Nanobody mutations at the surface of PilZ

The binder covers a patch of PilZ, a type 4 fimbrial biogenesis protein from Gammaproteobacteria, made up of a helical stretch near the N-terminus, the face of several strands and nearby loops. It is a nanobody of 118 residues, and both chains are numbered sequentially. All structures and binding outcomes here are computed, and none is measured.

Target sequence: MSEQNLAIQSGIVRLDIADRAELCAAYMPFITNGGLFVKQQYLTNAYYDMGADVFLLMHLVEQNERMPVAGKVVWVTPRNTGSPRPPGIGVQFAAQDNGATQQRLETLLAGMLENRRTSYTM

Starting nanobody: QVQLQESGGGLVQAGGSLRLSCTTSGFTISNAIISWFRQAPGEEREFVGRIYNLIGSTKYADSVKGRFTISRDNAKNTFYLQMNSLKTEDTAVYYCAAIVAEYFEEYWGQGTQVTVSS

The two are predicted to dock like this:
Amino acid sequence: MSEQNLAIQSGIVRLDIADRAELCAAYMPFITNGGLFVKQQYLTNAYYDMGADVFLLMHLVEQNERMPVAGKVVWVTPRNTGSPRPPGIGVQFAAQDNGATQQRLETLLAGMLENRRTSYTM
Amino acid sequence: QVQLQESGGGLVQAGGSLRLSCTTSGFTISNAIISWFRQAPGEEREFVGRIYNLIGSTKYADSVKGRFTISRDNAKNTFYLQMNSLKTEDTAVYYCAAIVAEYFEEYWGQGTQVTVSS
């Protein structure tokens, strides 16, 4: 209650990326500055519209690496659409970090993006 | 040791202004997220505003947009909440809080009282 309520009120989303396969599925390489799809389970009951500002507190579990990331909602997959894609939001990374988040994630994914069969957004 | 200390609270008439300060120590502030919250007696703690220090981006609660502004002086490890056009409903204890990037841990100040009289 306390930590989730504060994060929801402040627009902060905490998420864990369990492994590189999960990162590959969530990563949105076609977005300027890169982006990440955040499944609804990390958003709890919060509602985010297109264009909303969010801060991601991303934990890359295999690397034990924590990355605070400012971004903006540029994609929404609503619940109950009949789509095979999971509900959630796509977050475009803010340009002000000069591409640091994008570069780090693309390094971790090292060519996996061209071989992936599915993603949460494609 | 991480510490946050609020100051600048007090009594002010409606329509007036106050500036609160949050002086920080014991952590690297460069990529910290600094937030202001407030709590009136008997109420739940309410988000007021936040700054992501690395890029200077801010967000405000709808109830304070256009009246409150967050700023910083990184050389002094200090963050400010400028409160203008104060209303009696702004009466609360104001807290600053930090999320420190290394462990995503939350740290809170002790709070400073703001009282807005009619």

The first step mutates the binder's E102, in CDR3, which only grazes target R66. E102I: keep or toss? Toss; predicted binding worsens. The variant has no reliable modelled pose, and so faint a contact does not explain the loss. This position may simply prefer a polar side chain.

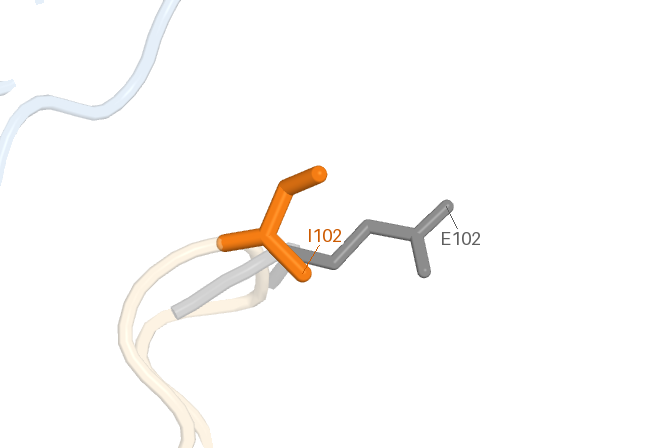
Close-up of E102I, with the old side chain gray and the new one orange; target residues, otherwise blue, are too distant to be drawn. In every panel, a dashed line is a polar contact in that particular model; the description keeps to bonds found in a majority of the models.

The binder's E106, in CDR3, forms a salt bridge with target R14. What does E106D do to target engagement? Probably nothing; predicted binding is about the same, and E106 stays. Aspartate still pairs with R14, which suggests that the bridge tolerates a shorter acid.

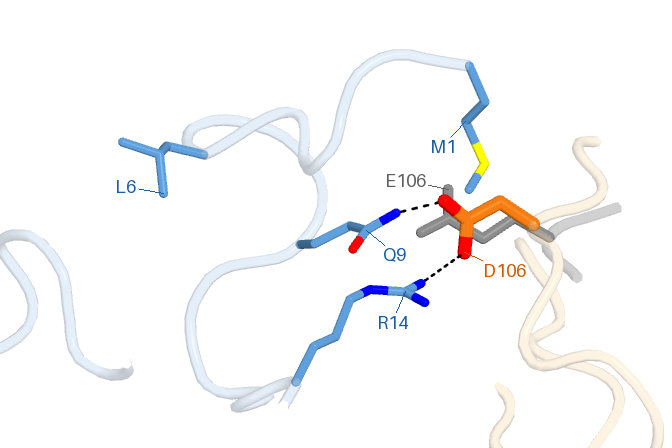
E106D with target M1, L6, Q9 and R14.

In CDR1, the binder's I33 rests against target I12 and F55, while its E102 brushes target R66. Is I33N with E102P a gain-of-affinity pair? No, predicted affinity falls sharply, and the variant cannot be placed with confidence. Asparagine brings a polar group to a hydrophobic patch and proline restricts the CDR3 backbone, so either could be responsible.

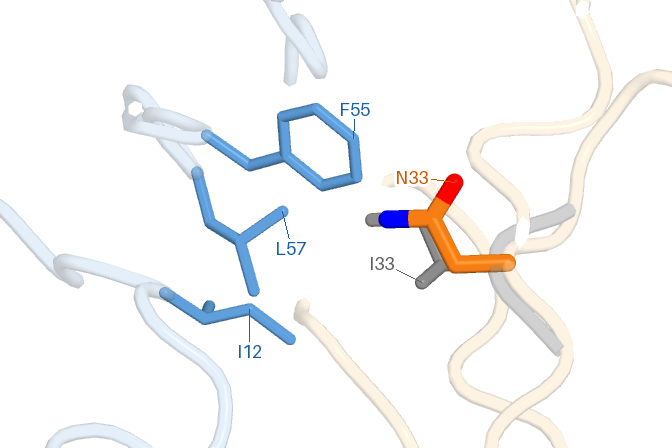
I33N, with the variant laid onto the earlier design's pose, beside target I12, F55 and L57.

The binder's Y52, in CDR2, lies against target F55 and A70. True or false: with Y52A, it no longer binds as well as the best design so far. True, it is predicted to bind less well. No dependable pose emerges, but alanine is plausibly too small to cover this hydrophobic surface.

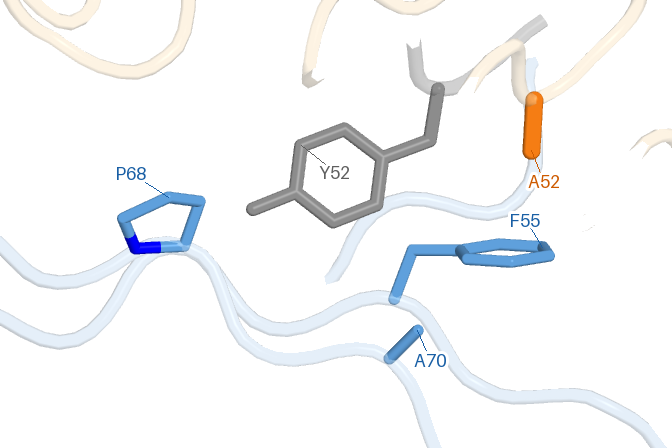
Y52A with target F55, P68 and A70.

The binder's I99, in CDR3, sits against target L57. Should I99F be kept or tossed? Tossed; computed binding worsens, and the pose becomes uncertain. Both side chains are hydrophobic, so the likely difficulty is fitting a larger, rigid ring into the space.

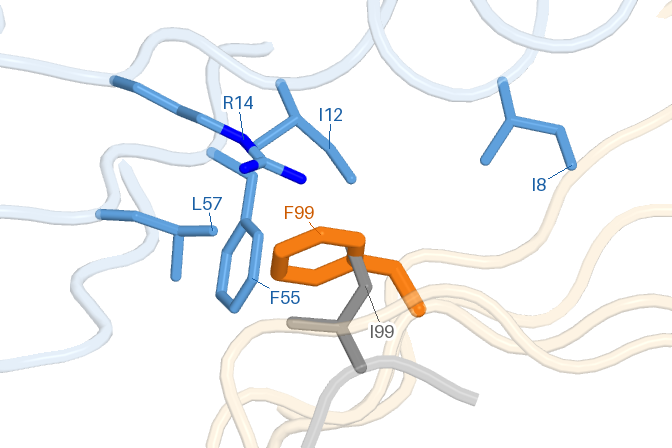
I99F with target I8, I12, R14, F55 and L57.

The binder's Y103, in CDR3, makes only glancing contact with target R66. Predict the consequence of Y103D for target engagement. Probably stronger engagement, as modelled, and this becomes the best design so far. D103 also hardly reaches R66, while the pose shifts and binder A101 eases off target P68. An acid near arginine may be electrostatically favorable, but the direct contacts do not explain the gain.

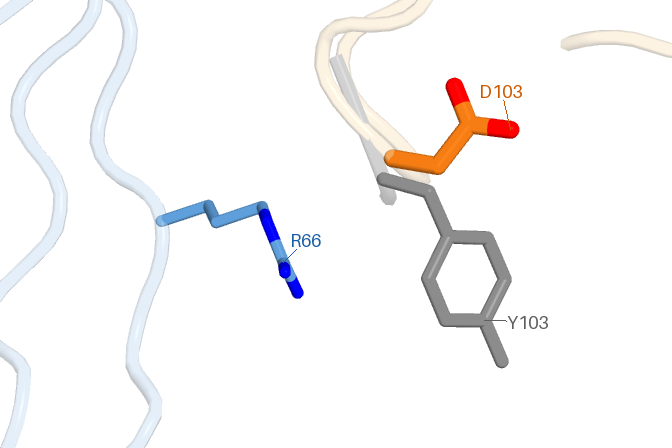
Y103D with target R66.

The binder's A101, in CDR3, now just skims target R66 and P68. Is A101W a gain-of-affinity mutation? No, it reduces predicted affinity. Tryptophan does settle against both residues, so added contact is not enough. Its bulk may strain the loop or the fit of its neighbors.

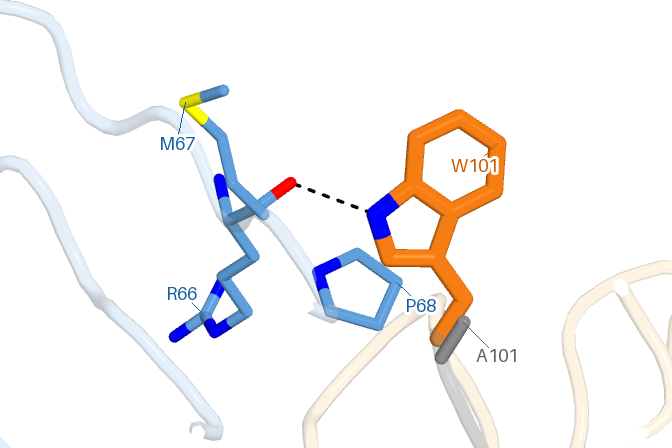
A101W with target R66, M67 and P68.

The binder's I55, in CDR2, leans on target A70 and Q96. True or false: I55L leaves it binding less well than the best design so far. False; it is expected to bind about as well, and I55 stays. Leucine meets the same residues, suggesting that either hydrophobic shape serves here.

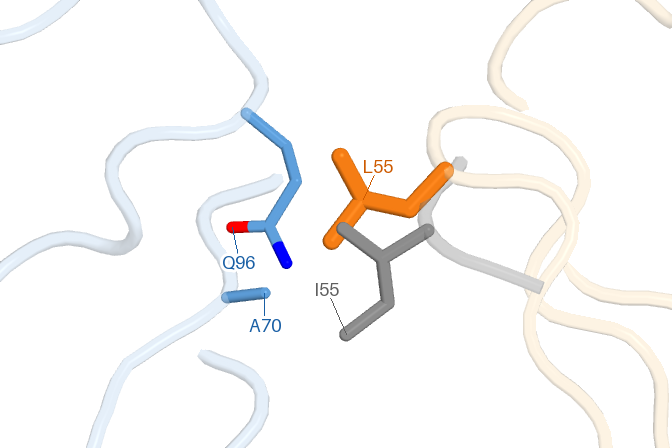
I55L with target A70 and Q96.

The binder's E102 still grazes target R66, and its E106 holds the salt bridge to target R14. E102Q with E106W: keep or toss? Keep; predicted binding improves, and both join Y103D in the best design so far. Q102 remains at the fringe of R66. W106 gives up the salt bridge, hydrogen bonds to target E3 and lies against E3, L6 and I12.

The pose shifts too. Binder F47, in the framework, gains a backbone hydrogen bond with target Q9 and contact with S10, binder Y52 reaches target P68, and binder I33 leaves target I12. A large ring covering the helical stretch is a plausible source of the gain, although this step cannot separate the two mutations.

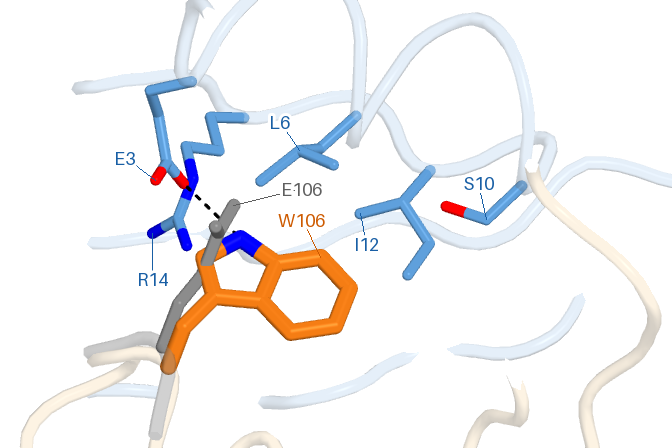
E106W with target E3, L6, S10, I12 and R14.

The binder's I55 touches target Q96. Its F104, in CDR3, nestles among target L57, M58, R66, M67 and P68 and makes a backbone hydrogen bond to R14. What follows for engagement from I55N with F104V? Much weaker engagement is predicted, with no trustworthy pose. Valine probably cannot fill the space the ring occupies, though the polar asparagine may also contribute.

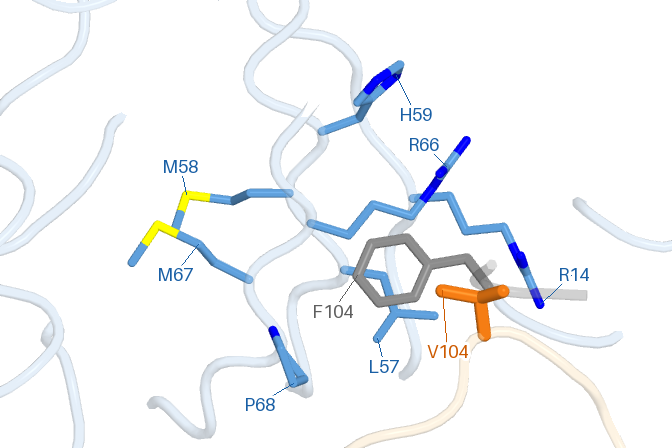
F104V with target R14, L57, M58, H59, R66, M67 and P68.

The binder's Y52 now rests on target F55 and P68. Is Y52I a gain-of-affinity mutation? Yes, predicted affinity improves greatly, and I52 is carried forward. It fits against target D53, V54 and F55. Binder I33 gains contact with target S10 and I12, and binder S35 hydrogen bonds to S10. In exchange, binder F47 loses its bond to target Q9, and binder K59 its contact with S10.

Taken with the alanine result, this suggests that position 52 needs an intermediate size: enough hydrophobic bulk to cover the strand, yet compact enough to let neighboring residues settle in.

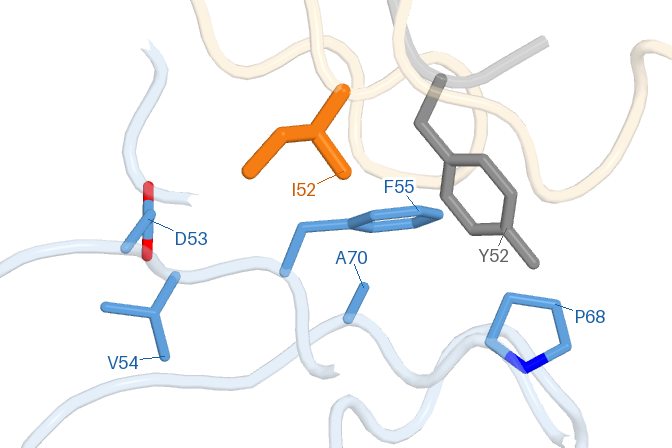
Y52I with target D53, V54, F55, P68 and A70.

The binder's N31, in CDR1, hydrogen bonds to the backbone of target P68, and its I52 covers target D53, V54 and F55. True or false: with N31M and I52W, binding falls below that of the best design so far. True, it is predicted to bind far less well. M31 touches P68 without the bond, and W52 lies on target F55 and A70. Binder I33 and S35 lose their hold on target S10, and binder R50 loses its bond to the backbone of D53. The large ring may undo the close fit, but the lost bond at position 31 could matter too.

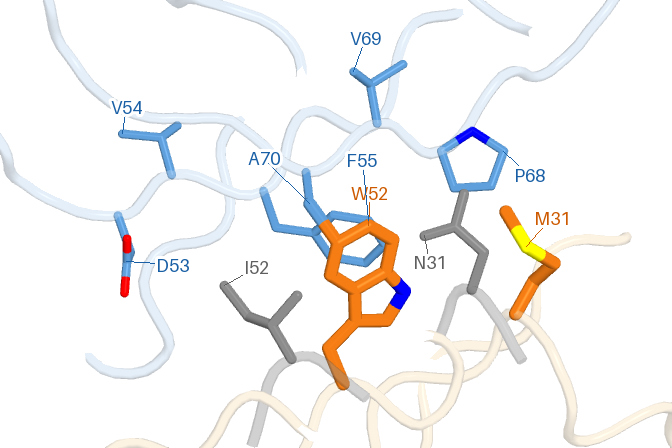
I52W and N31M with target D53, V54, F55, P68, V69 and A70.

In the best design so far, N31 retains its bond to target P68, and F104 sits among target L57, M58, R66, M67 and P68. N31P with F104M: keep or toss? Toss; modelled binding is far worse. P31 makes no lasting contact, while M104 keeps the backbone bond to target R14 but misses M58. Binder I33 also leaves target S10, and binder L54 leaves target D97. Proline cannot donate a hydrogen bond and methionine lacks a flat ring, so both may share the cost.

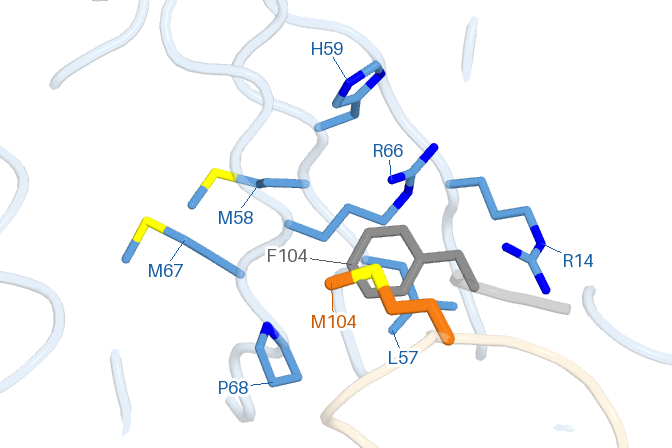
F104M with target R14, L57, M58, H59, R66, M67 and P68.

The binder's W106 now covers target E3, L6, A7 and I12. Predict the effect of W106Y on engagement. Probably no change, as computed, so W106 stays. Tyrosine covers only E3 and A7, but binder W108 gains a hydrogen bond to E3, which may offset the smaller ring.

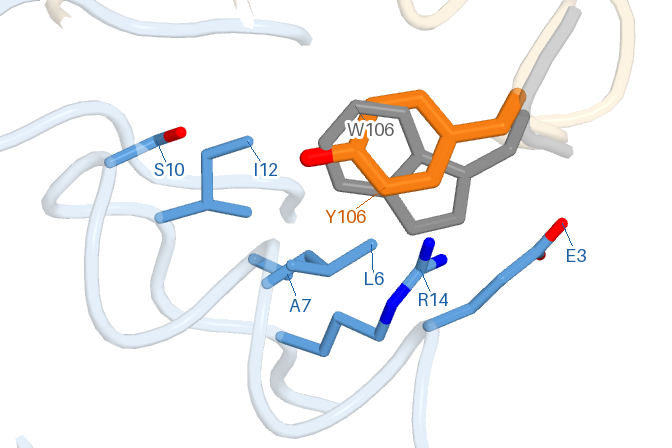
W106Y with target E3, L6, A7, S10, I12 and R14.

The binder's I33 fits against target S10, I12 and F55, while its Q102 brushes target R66. Does I33R with Q102I gain affinity? No, predicted affinity drops steeply. R33 keeps those neighbors and bonds to the backbone of S10, I102 still hardly meets R66, and binder F104 gains contact with target H59. However, binder S35 and R50 both lose their hold on S10. Arginine may disrupt that network while placing a charge on a hydrophobic patch. Isoleucine at 102, unfavorable earlier, may add to the loss.

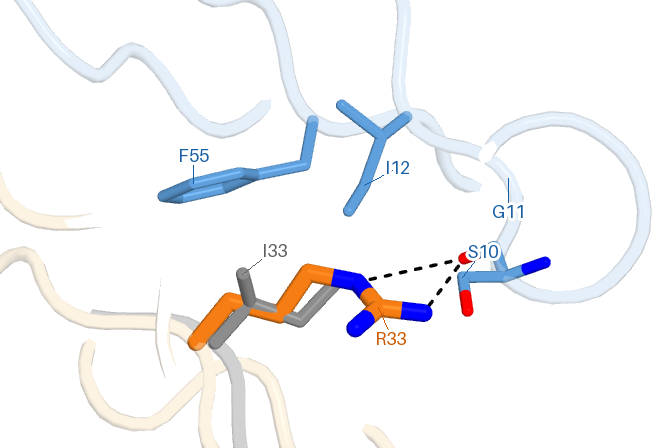
I33R with target S10, G11, I12 and F55.

The binder's K59, in CDR2, hydrogen bonds to the backbone of target Q9. True or false: with K59R, it binds less well than the best design so far. False; predicted binding is about equal, and K59 stays. Arginine only skims Q9, which suggests that this bond contributes little.

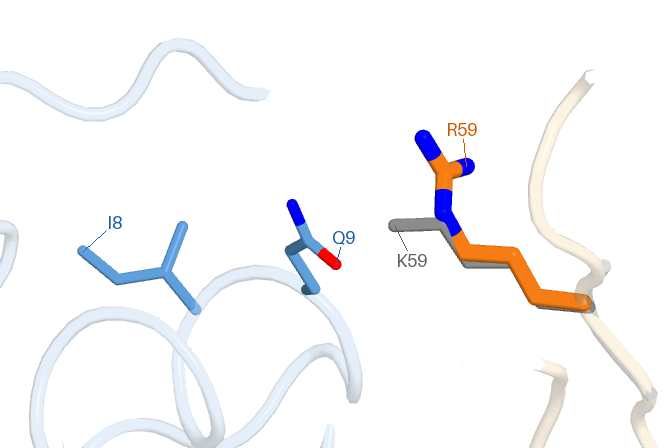
K59R with target I8 and Q9.

The binder's A32, in CDR1, scarcely reaches target F55. A32T: keep or toss? Either; predicted binding is essentially unaffected, and A32 stays. Threonine makes the same faint contact, so it probably neither adds to the interface nor crowds it.

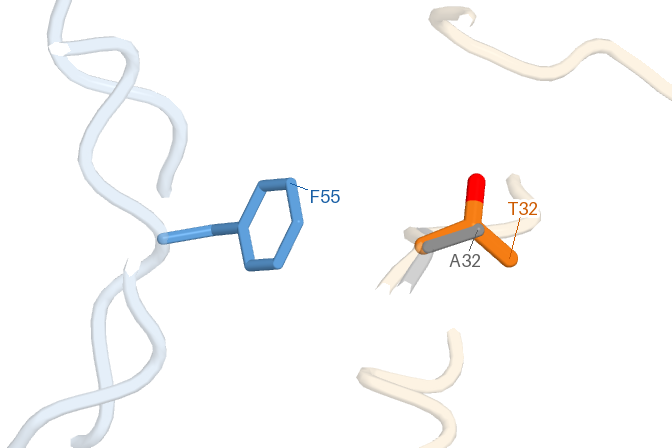
A32T with target F55.

The best design overall carries Y52I, E102Q, Y103D and E106W, and is predicted to bind far better than the start.

Final nanobody: QVQLQESGGGLVQAGGSLRLSCTTSGFTISNAIISWFRQAPGEEREFVGRIINLIGSTKYADSVKGRFTISRDNAKNTFYLQMNSLKTEDTAVYYCAAIVAQDFEWYWGQGTQVTVSS

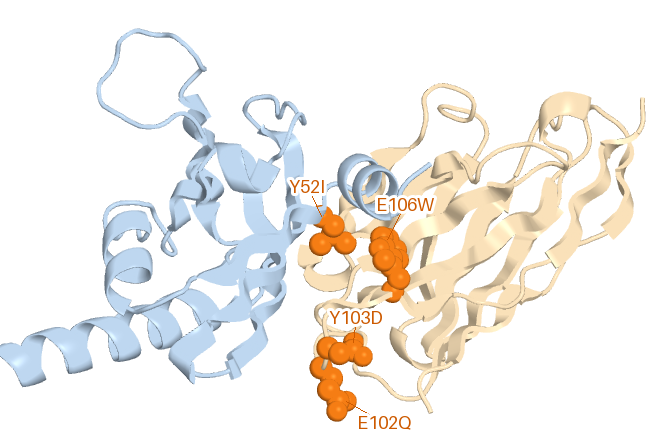
The whole final complex, with the target pale blue, the binder pale orange and the side chains that differ from the start as orange spheres.

Against PilZ, the predictions favor well-fitted hydrophobic side chains over the strands: isoleucine at binder positions 33, 52 and 99, facing target I12, F55 and L57, and phenylalanine at binder position 104. The evidence is most direct for 52 and 99, since 33 and 104 change only in paired mutations. Over the helical stretch, they favor tryptophan or tyrosine at binder position 106, accompanied by Q102, even at the price of a salt bridge. Around this core, they favor a polar residue at 102, aspartate at 103, and designs that preserve the hydrogen bonds from binder N31, S35 and R50 to target P68, S10 and D53.

Binder positions 32, 55 and 59 tolerate the conservative changes tried. The predictions disfavor large rings at 99 and 101, alanine at 52 and isoleucine at 102. Less certainly, because the mutations come in pairs, they also disfavor tryptophan at 52, polar or charged residues at 33, loss of the amide at 31 and loss of the ring at 104.